# Edits to a minibinder against a Chryseobacterium DUF3887 protein

The target is a DUF3887 domain-containing protein from Chryseobacterium.

Target sequence: MKKILLFFILATLVSCSFNQTFSNRESDKNDAQEITSKLYWEILYGSNKDKIYDLFSDVFFEITNKDQLDELILTAQQENGVIKEYNIKHWETLVVKGSDEKSQYLLVYEVTRESGKTEEIFSMHKENGIIKIVGYRINRILKK

Starting binder: EDDDEEFRLRATRDDDRIRFYLRDPASGGLGLFEFEDDRLVVLAAPFRVSAALWARIERRARELQAEAEAQ

Computed backbone of the complex, before any changes:
């Protein structure tokens, strides 16, 4: 209790002095949605896979190479069908002015496909003022 | 190695599911977790999760789950 209170005061002082942090602003969510909308457009209508890869950070590719990303996208389509619509279900954002690498975005979509629904979760961050995907997870939504 | 104020796990209710959101203080990364059959699973973690951090996440998630079920 006392340690929490003391830390609270110190954190407040640092916040006021150097960096402004913004949590869950709709404009920050909209900025991230521009990237995921480009991804879905390229998946549906694009002819150049490099346009898909350009939306992802090198950090993403340290764990998942381009062939594995291709397979993720293809498997989701083979198992659940072509994307028909996508609707954001939940989102969290943290933007730290003056510290791009600490600006973080989490978007959760419900995606309606030809033969089922998937939940698609994006983790994103800023690199040199540009929002990039660092995590992409696709899970089938099973009906109860 | 700071304790209380840097570790913030938040529970959100979505229909029958409870999901846990973490803002990792070291990286700023946003993590998302949930229980599947009494086992905590990672839905998103764009940061390294050490064994110590994992233990803290699971312990706190179980406390929050229990609090939510008691209501």
């Amino acid at each position: 209790m006392k340690k929490i209170l003391l830390f609270f005061i110190l954190a407040t002082l640092v916040s006021c002095s150097f960096n402004q942090t913004f949590s869950n602003r709709e404009s920050d969510k909209n900025d991230a949605q521009e990237i995921t909308s480009k991804l879905y457009w390229e998946i549906l209508y694009g002819s150049n896979k490099d346009k898909i890869y350009d939306l992802f950070s090198d950090v993403f590719f340290e764990i998942t190479n381009k062939d594995q990303l291709d397979e993720l996208i293809l498997t989701a389509q083979q198992e659940n069908g072509v994307i028909k619509e996508y609707n954001i279900k939940h989102w969290e954002t943290l933007v730290v002015k003056g510290s791009d690498e600490k600006s973080q975005y989490l978007l959760v979509y419900e995606v309606t496909r030809e033969s089922g629904k998937t939940e698609e979760i994006f983790s994103m961050h800023k690199e040199n003022g540009i929002i990039k995907i660092v995590g992409y997870r696709i899970n089938r939504i099973l009906k109860k | 190695e700071d304790d209380d104020e840097e570790f913030r796990l938040r529970a959100t209710r979505d229909d029958d599911r409870i999901r846990f959101y973490l803002r990792d203080p070291a990286s700023g990364g946003l993590g998302l977790f949930e229980f599947e059959d009494d086992r905590l699973v990672v839905l998103a973690a764009p940061f390294r999760v050490s064994a110590a951090l994992w233990a803290r996440i699971e312990r706190r998630a179980r406390e929050l789950q229990a609090e939510a079920e008691a209501q």

All structures and binding outcomes here are computed, not measured.

## R19W

The R19W mutant is predicted to bind the target worse. On binder strand 2, R19 forms a salt bridge with target E119, despite lying near the positive K89. Tryptophan instead rests against target K89, H90 and V108, which apparently does not repay the lost charge pair in this design.

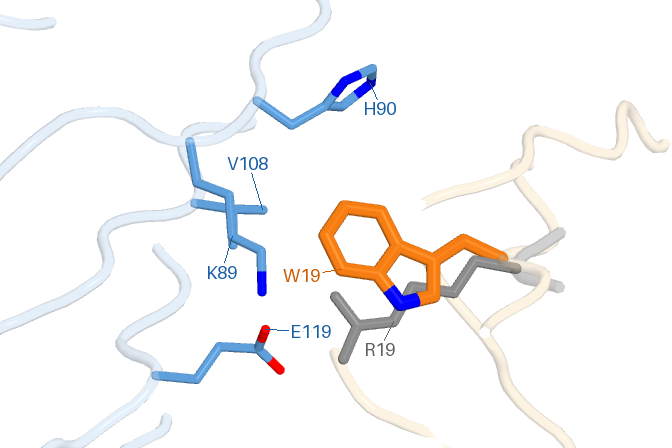
R19W beside target K89, H90, V108 and E119, with the old side chain gray, the new one orange and target residues blue. Only one of the repeated predictions is pictured each time, with dashes for its possible hydrogen bonds; some don't hold up in repeat predictions, and the text doesn't count them.

## R19D

Mutant R19D behaves in prediction as a severely compromised binder. No reliable pose emerges. Aspartate might suit target K89, but it is short and would probably repel E119.

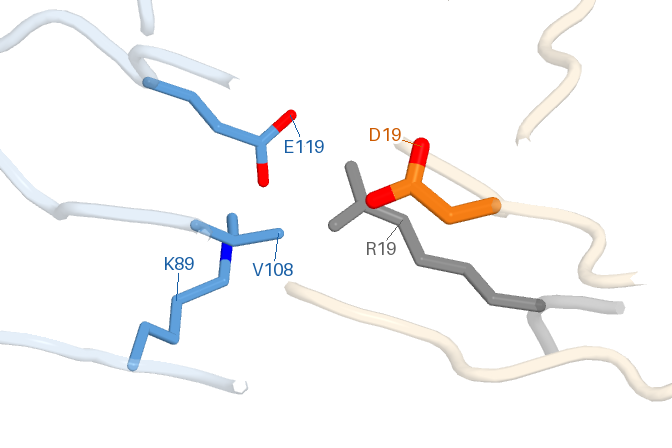
R19D with target K89, V108 and E119.

## E6S, R10K and Y21F

Put simply, E6S, R10K and Y21F make the modelled binder stick more tightly. On strand 2, F21 keeps the tyrosine's contacts with target E92 and L106 and adds H90 and V108. K10 preserves strand 1's salt bridge to target E92, while loop position 6 has no lasting contact either way. Losing the hydroxyl may let the ring settle on a partly nonpolar patch, though no edit is isolated. This mutant becomes the running best.

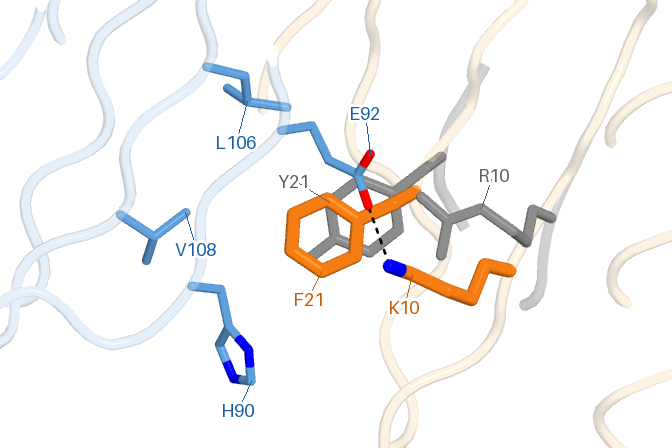
Y21F and R10K with target H90, E92, L106 and V108.

## D2M, D3Q and L30M

Swap in D2M, D3Q and L30M, and the predicted binding ends up much weaker. On strand 3, L30 lies across target E92 to L94 and Q104 to L106, with a backbone hydrogen bond to Q104. Methionine loses that bond and the L106 contact, and binder K10 loses its salt bridge. Branched leucine may fit better, but the loop edits, which remove negative charge and fleeting contact with target T21, could also contribute.

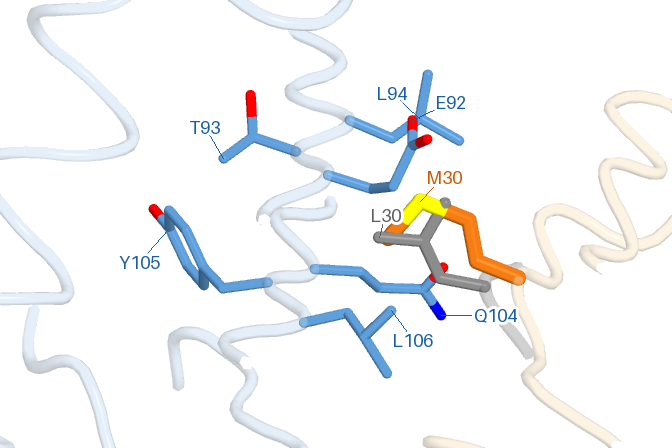
L30M with target E92, T93, L94 and Q104 to L106.

## L30F, V42P and W54F

The computed effect of L30F, V42P and W54F, judged against the running best, is a large reduction in binding. F30 retains leucine's contacts, position 42 still only grazes target R137, and helix position 54 has no stable contact. Yet the pose shifts, separating binder F21 from target H90 and L106, and K10 from target E92. Proline may distort strand 4, or the other edits may disturb packing.

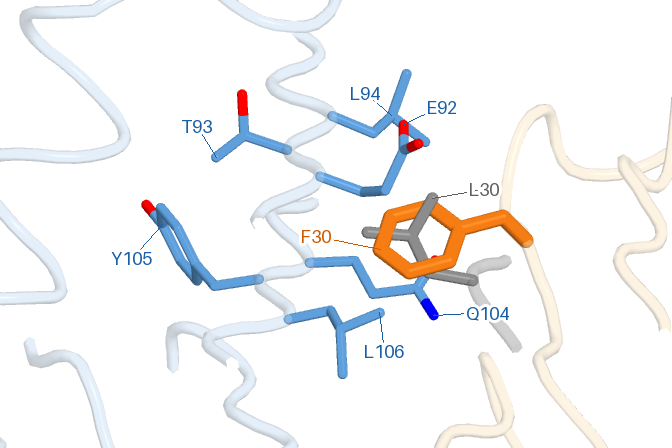
L30F with target E92, T93, L94 and Q104 to L106.

## D14Y

The D14Y mutant is expected to bind far worse. On strand 1, D14 pairs with target K89 while sitting near the like-charged E119. Tyrosine hydrogen-bonds to E119 but gives up the salt bridge, and the pose moves. The pairing with K89 therefore seems to help hold the binder in place.

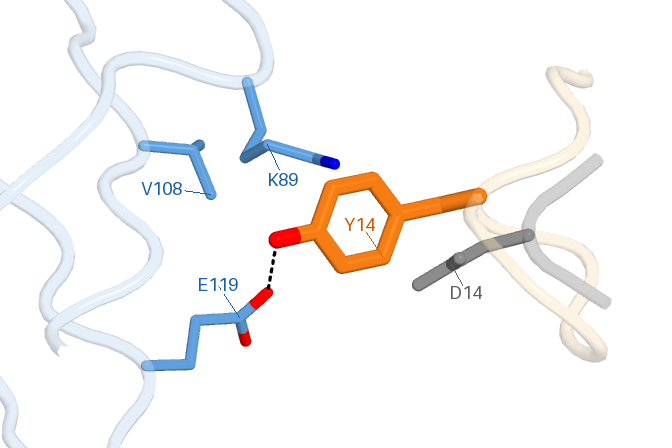
D14Y with target K89, V108 and E119.

## D2W, D4Y and A44V

The mutant carrying D2W, D4Y and A44V is modelled as a badly compromised binder. Its placement is too uncertain to give contacts. Previously, the loop aspartates brushed target T21 and S23, and A44 on strand 4 skimmed L106, I121 and S123. Valine might crowd that surface, but the cause is unresolved.

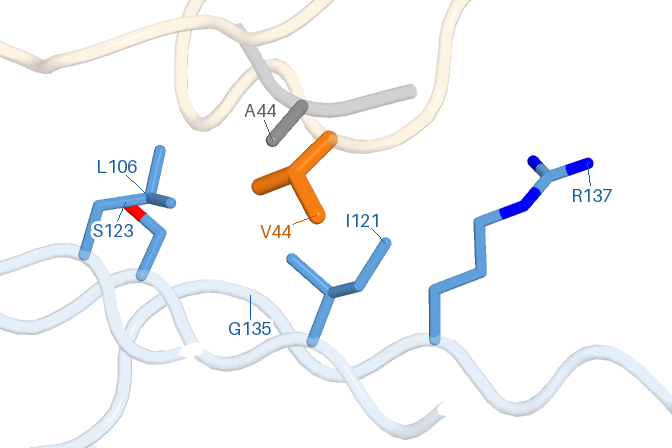
A44V with target L106, I121, S123, G135 and R137.

## D14N, F21Y and L30A

Together, D14N, F21Y and L30A are predicted to make the binder stick far less tightly. No dependable pose remains. The edits remove the charge facing target K89, restore the hydroxyl near H90 and V108, and shorten the side chain covering L106. Any of these could matter.

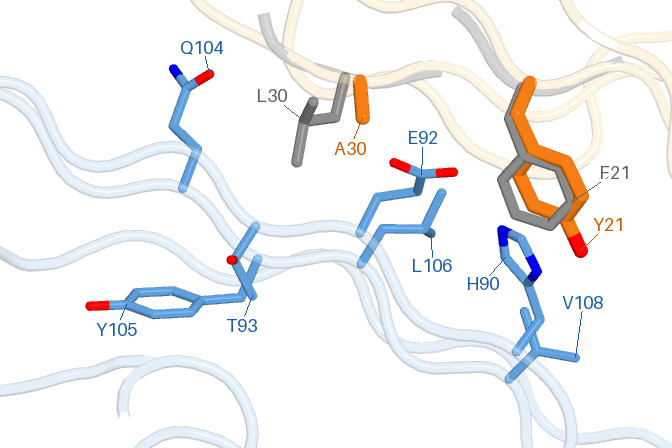
L30A and F21Y with target H90, E92, T93, Q104 to L106 and V108.

## L43Q

With L43Q swapped in, the design becomes a stronger binder in prediction. On strand 4, leucine rests against target I121. Glutamine keeps that contact and adds hydrogen bonds to target R137 and N139, suggesting that this site suits a side chain with a nonpolar stem and a polar tip. Although binder F21 loses touch with target V108, the edit is carried forward.

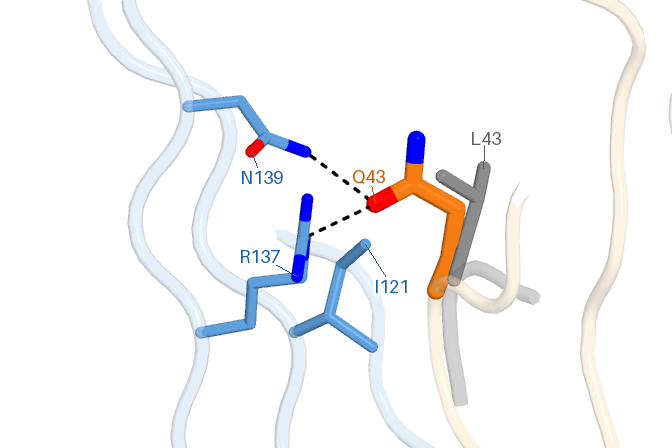
L43Q with target I121, R137 and N139.

## R23Y

The predicted effect of R23Y is a reduction in binding. On strand 2, R23 hydrogen-bonds to target S23 and lies against L94. Tyrosine exchanges these for hydrogen bonds to target N24 and E92 and packing on E92. Arginine's flexible reach may suit this spot better than a rigid ring.

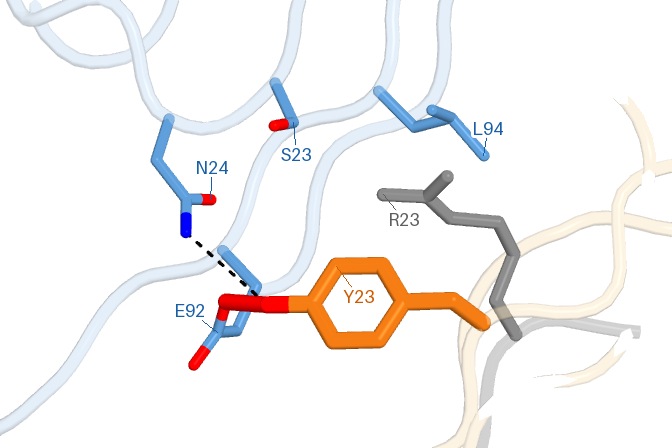
R23Y with target S23, N24, E92 and L94.

## S6P, R19W and G28A

The S6P, R19W and G28A mutant binds much worse in the model. W19 again trades the salt bridge for packing, here on target K89, H90, V108 and E119. A28 on strand 3 meets target K102, P6 has no lasting contact, and binder P46 leaves target S123. Restricting the backbone at positions 6 and 28 may add to the cost.

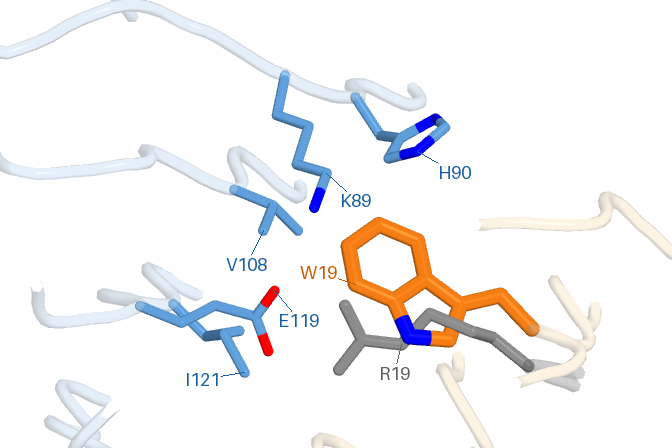
R19W with target K89, H90, V108, E119 and I121.

## G28I, G31M and A44S

The mutant with G28I, G31M and A44S behaves as a greatly compromised binder in prediction. I28 loses glycine's faint contact with target L94, K102 and Q104, while M31 and S44 still only skim the surface around L106. Binder P46 again leaves target S123. The larger side chains gain little, and replacing glycines may strain strand 3.

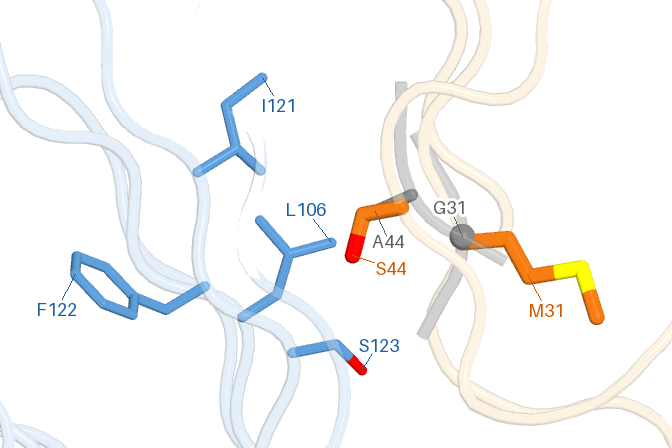
A44S and G31M with target L106, I121, F122 and S123.

## K10R, T12E and R19W

Put simply, K10R, T12E and R19W make the binder stick far more tightly, as computed. R10 keeps the salt bridge to target E92, and W19 covers target K89, H90 and V108 instead of pairing with E119. Binder S27 gains a backbone hydrogen bond to target Q104. E12, replacing a strand 1 threonine with no stable contact, lies near the like-charged target E92.

These contacts do not explain so large a gain. Since earlier W19 mutants fared poorly, its value seems to depend on the surrounding residues. All three edits enter the running best.

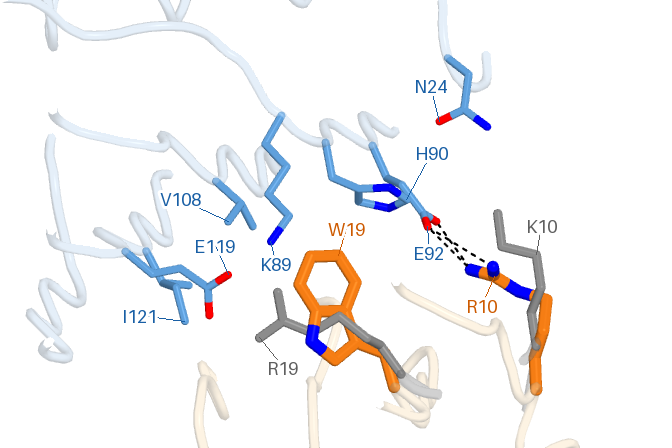
R19W and K10R with target N24, K89, H90, E92, V108, E119 and I121.

## G28F

Swap in G28F and the modelled binder ends up weaker. F28 forms a backbone hydrogen bond to target Q104, but binder S27 loses its own, and the new ring finds no packing partner. Binder F21 and R23 also leave target L106 and L94, respectively, suggesting that bulk here unsettles neighboring contacts.

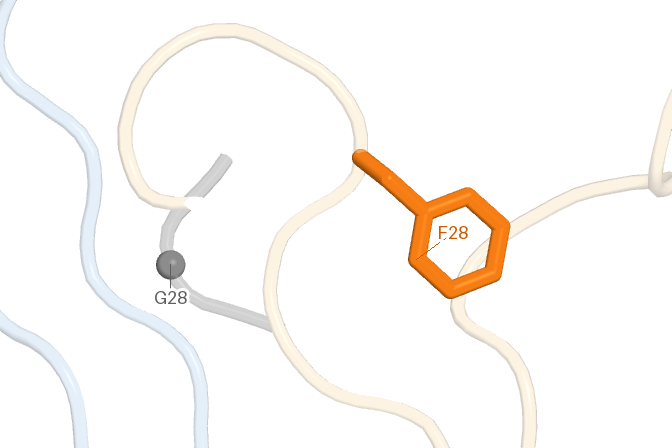
G28F, with the old binder overlaid on the new pose and no target residue near enough to draw.

## W19Y

Judged against the running best, the expected effect of W19Y is a large reduction in binding. Tyrosine keeps target H90 and hydrogen-bonds to E119, but no longer covers K89 or V108. In this background, the broader indole seems worth more than the hydrogen bond.

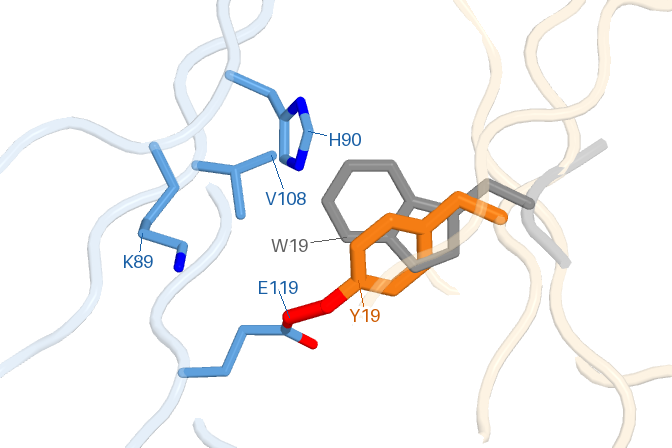
W19Y with target K89, H90, V108 and E119.

## R17S

The R17S mutant is predicted to bind about as well. On strand 2, R17 pairs with target E119 but lies near K89. Serine makes no lasting contact, so the lost attraction and repulsion may roughly cancel. The running best keeps R17.

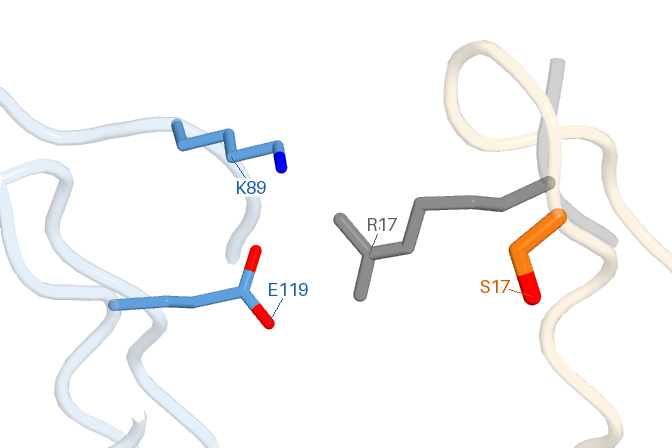
R17S with target K89 and E119.

## The final design

The best design carries E6S, T12E, R19W, Y21F and L43Q, with R10 restored. It is predicted to bind far better than the start, and its interface is modelled with confidence.

Final binder: EDDDESFRLRAERDDDRIWFFLRDPASGGLGLFEFEDDRLVVQAAPFRVSAALWARIERRARELQAEAEAQ

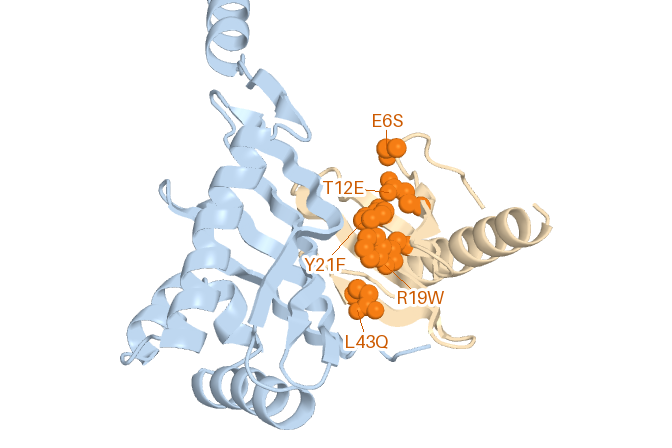
The final complex, with the target pale blue, the binder pale orange and side chains that differ from the start as orange spheres.

## What the target wants

The predictions favor a binder that lays nonpolar side chains across the target's strands: F21 against target H90 and L106, L30 against E92 and L106, and W19 against K89, H90 and V108. Tryptophan is favored only in the design that also has R10, E12, F21 and Q43, and the support for F21 and L30 comes from combined edits.

Around this core, they favor a positive residue at binder position 10 for target E92, aspartate at 14 for K89, arginine at 23 beside L94, and glutamine at 43 for I121, R137 and N139. Binder R17 appears dispensable.

The models disfavor aspartate at binder position 19, tyrosine at 14, 19 or 23, and bulk at 28. Less certainly, they also argue against enlarging G31 or A44 and placing proline at 42.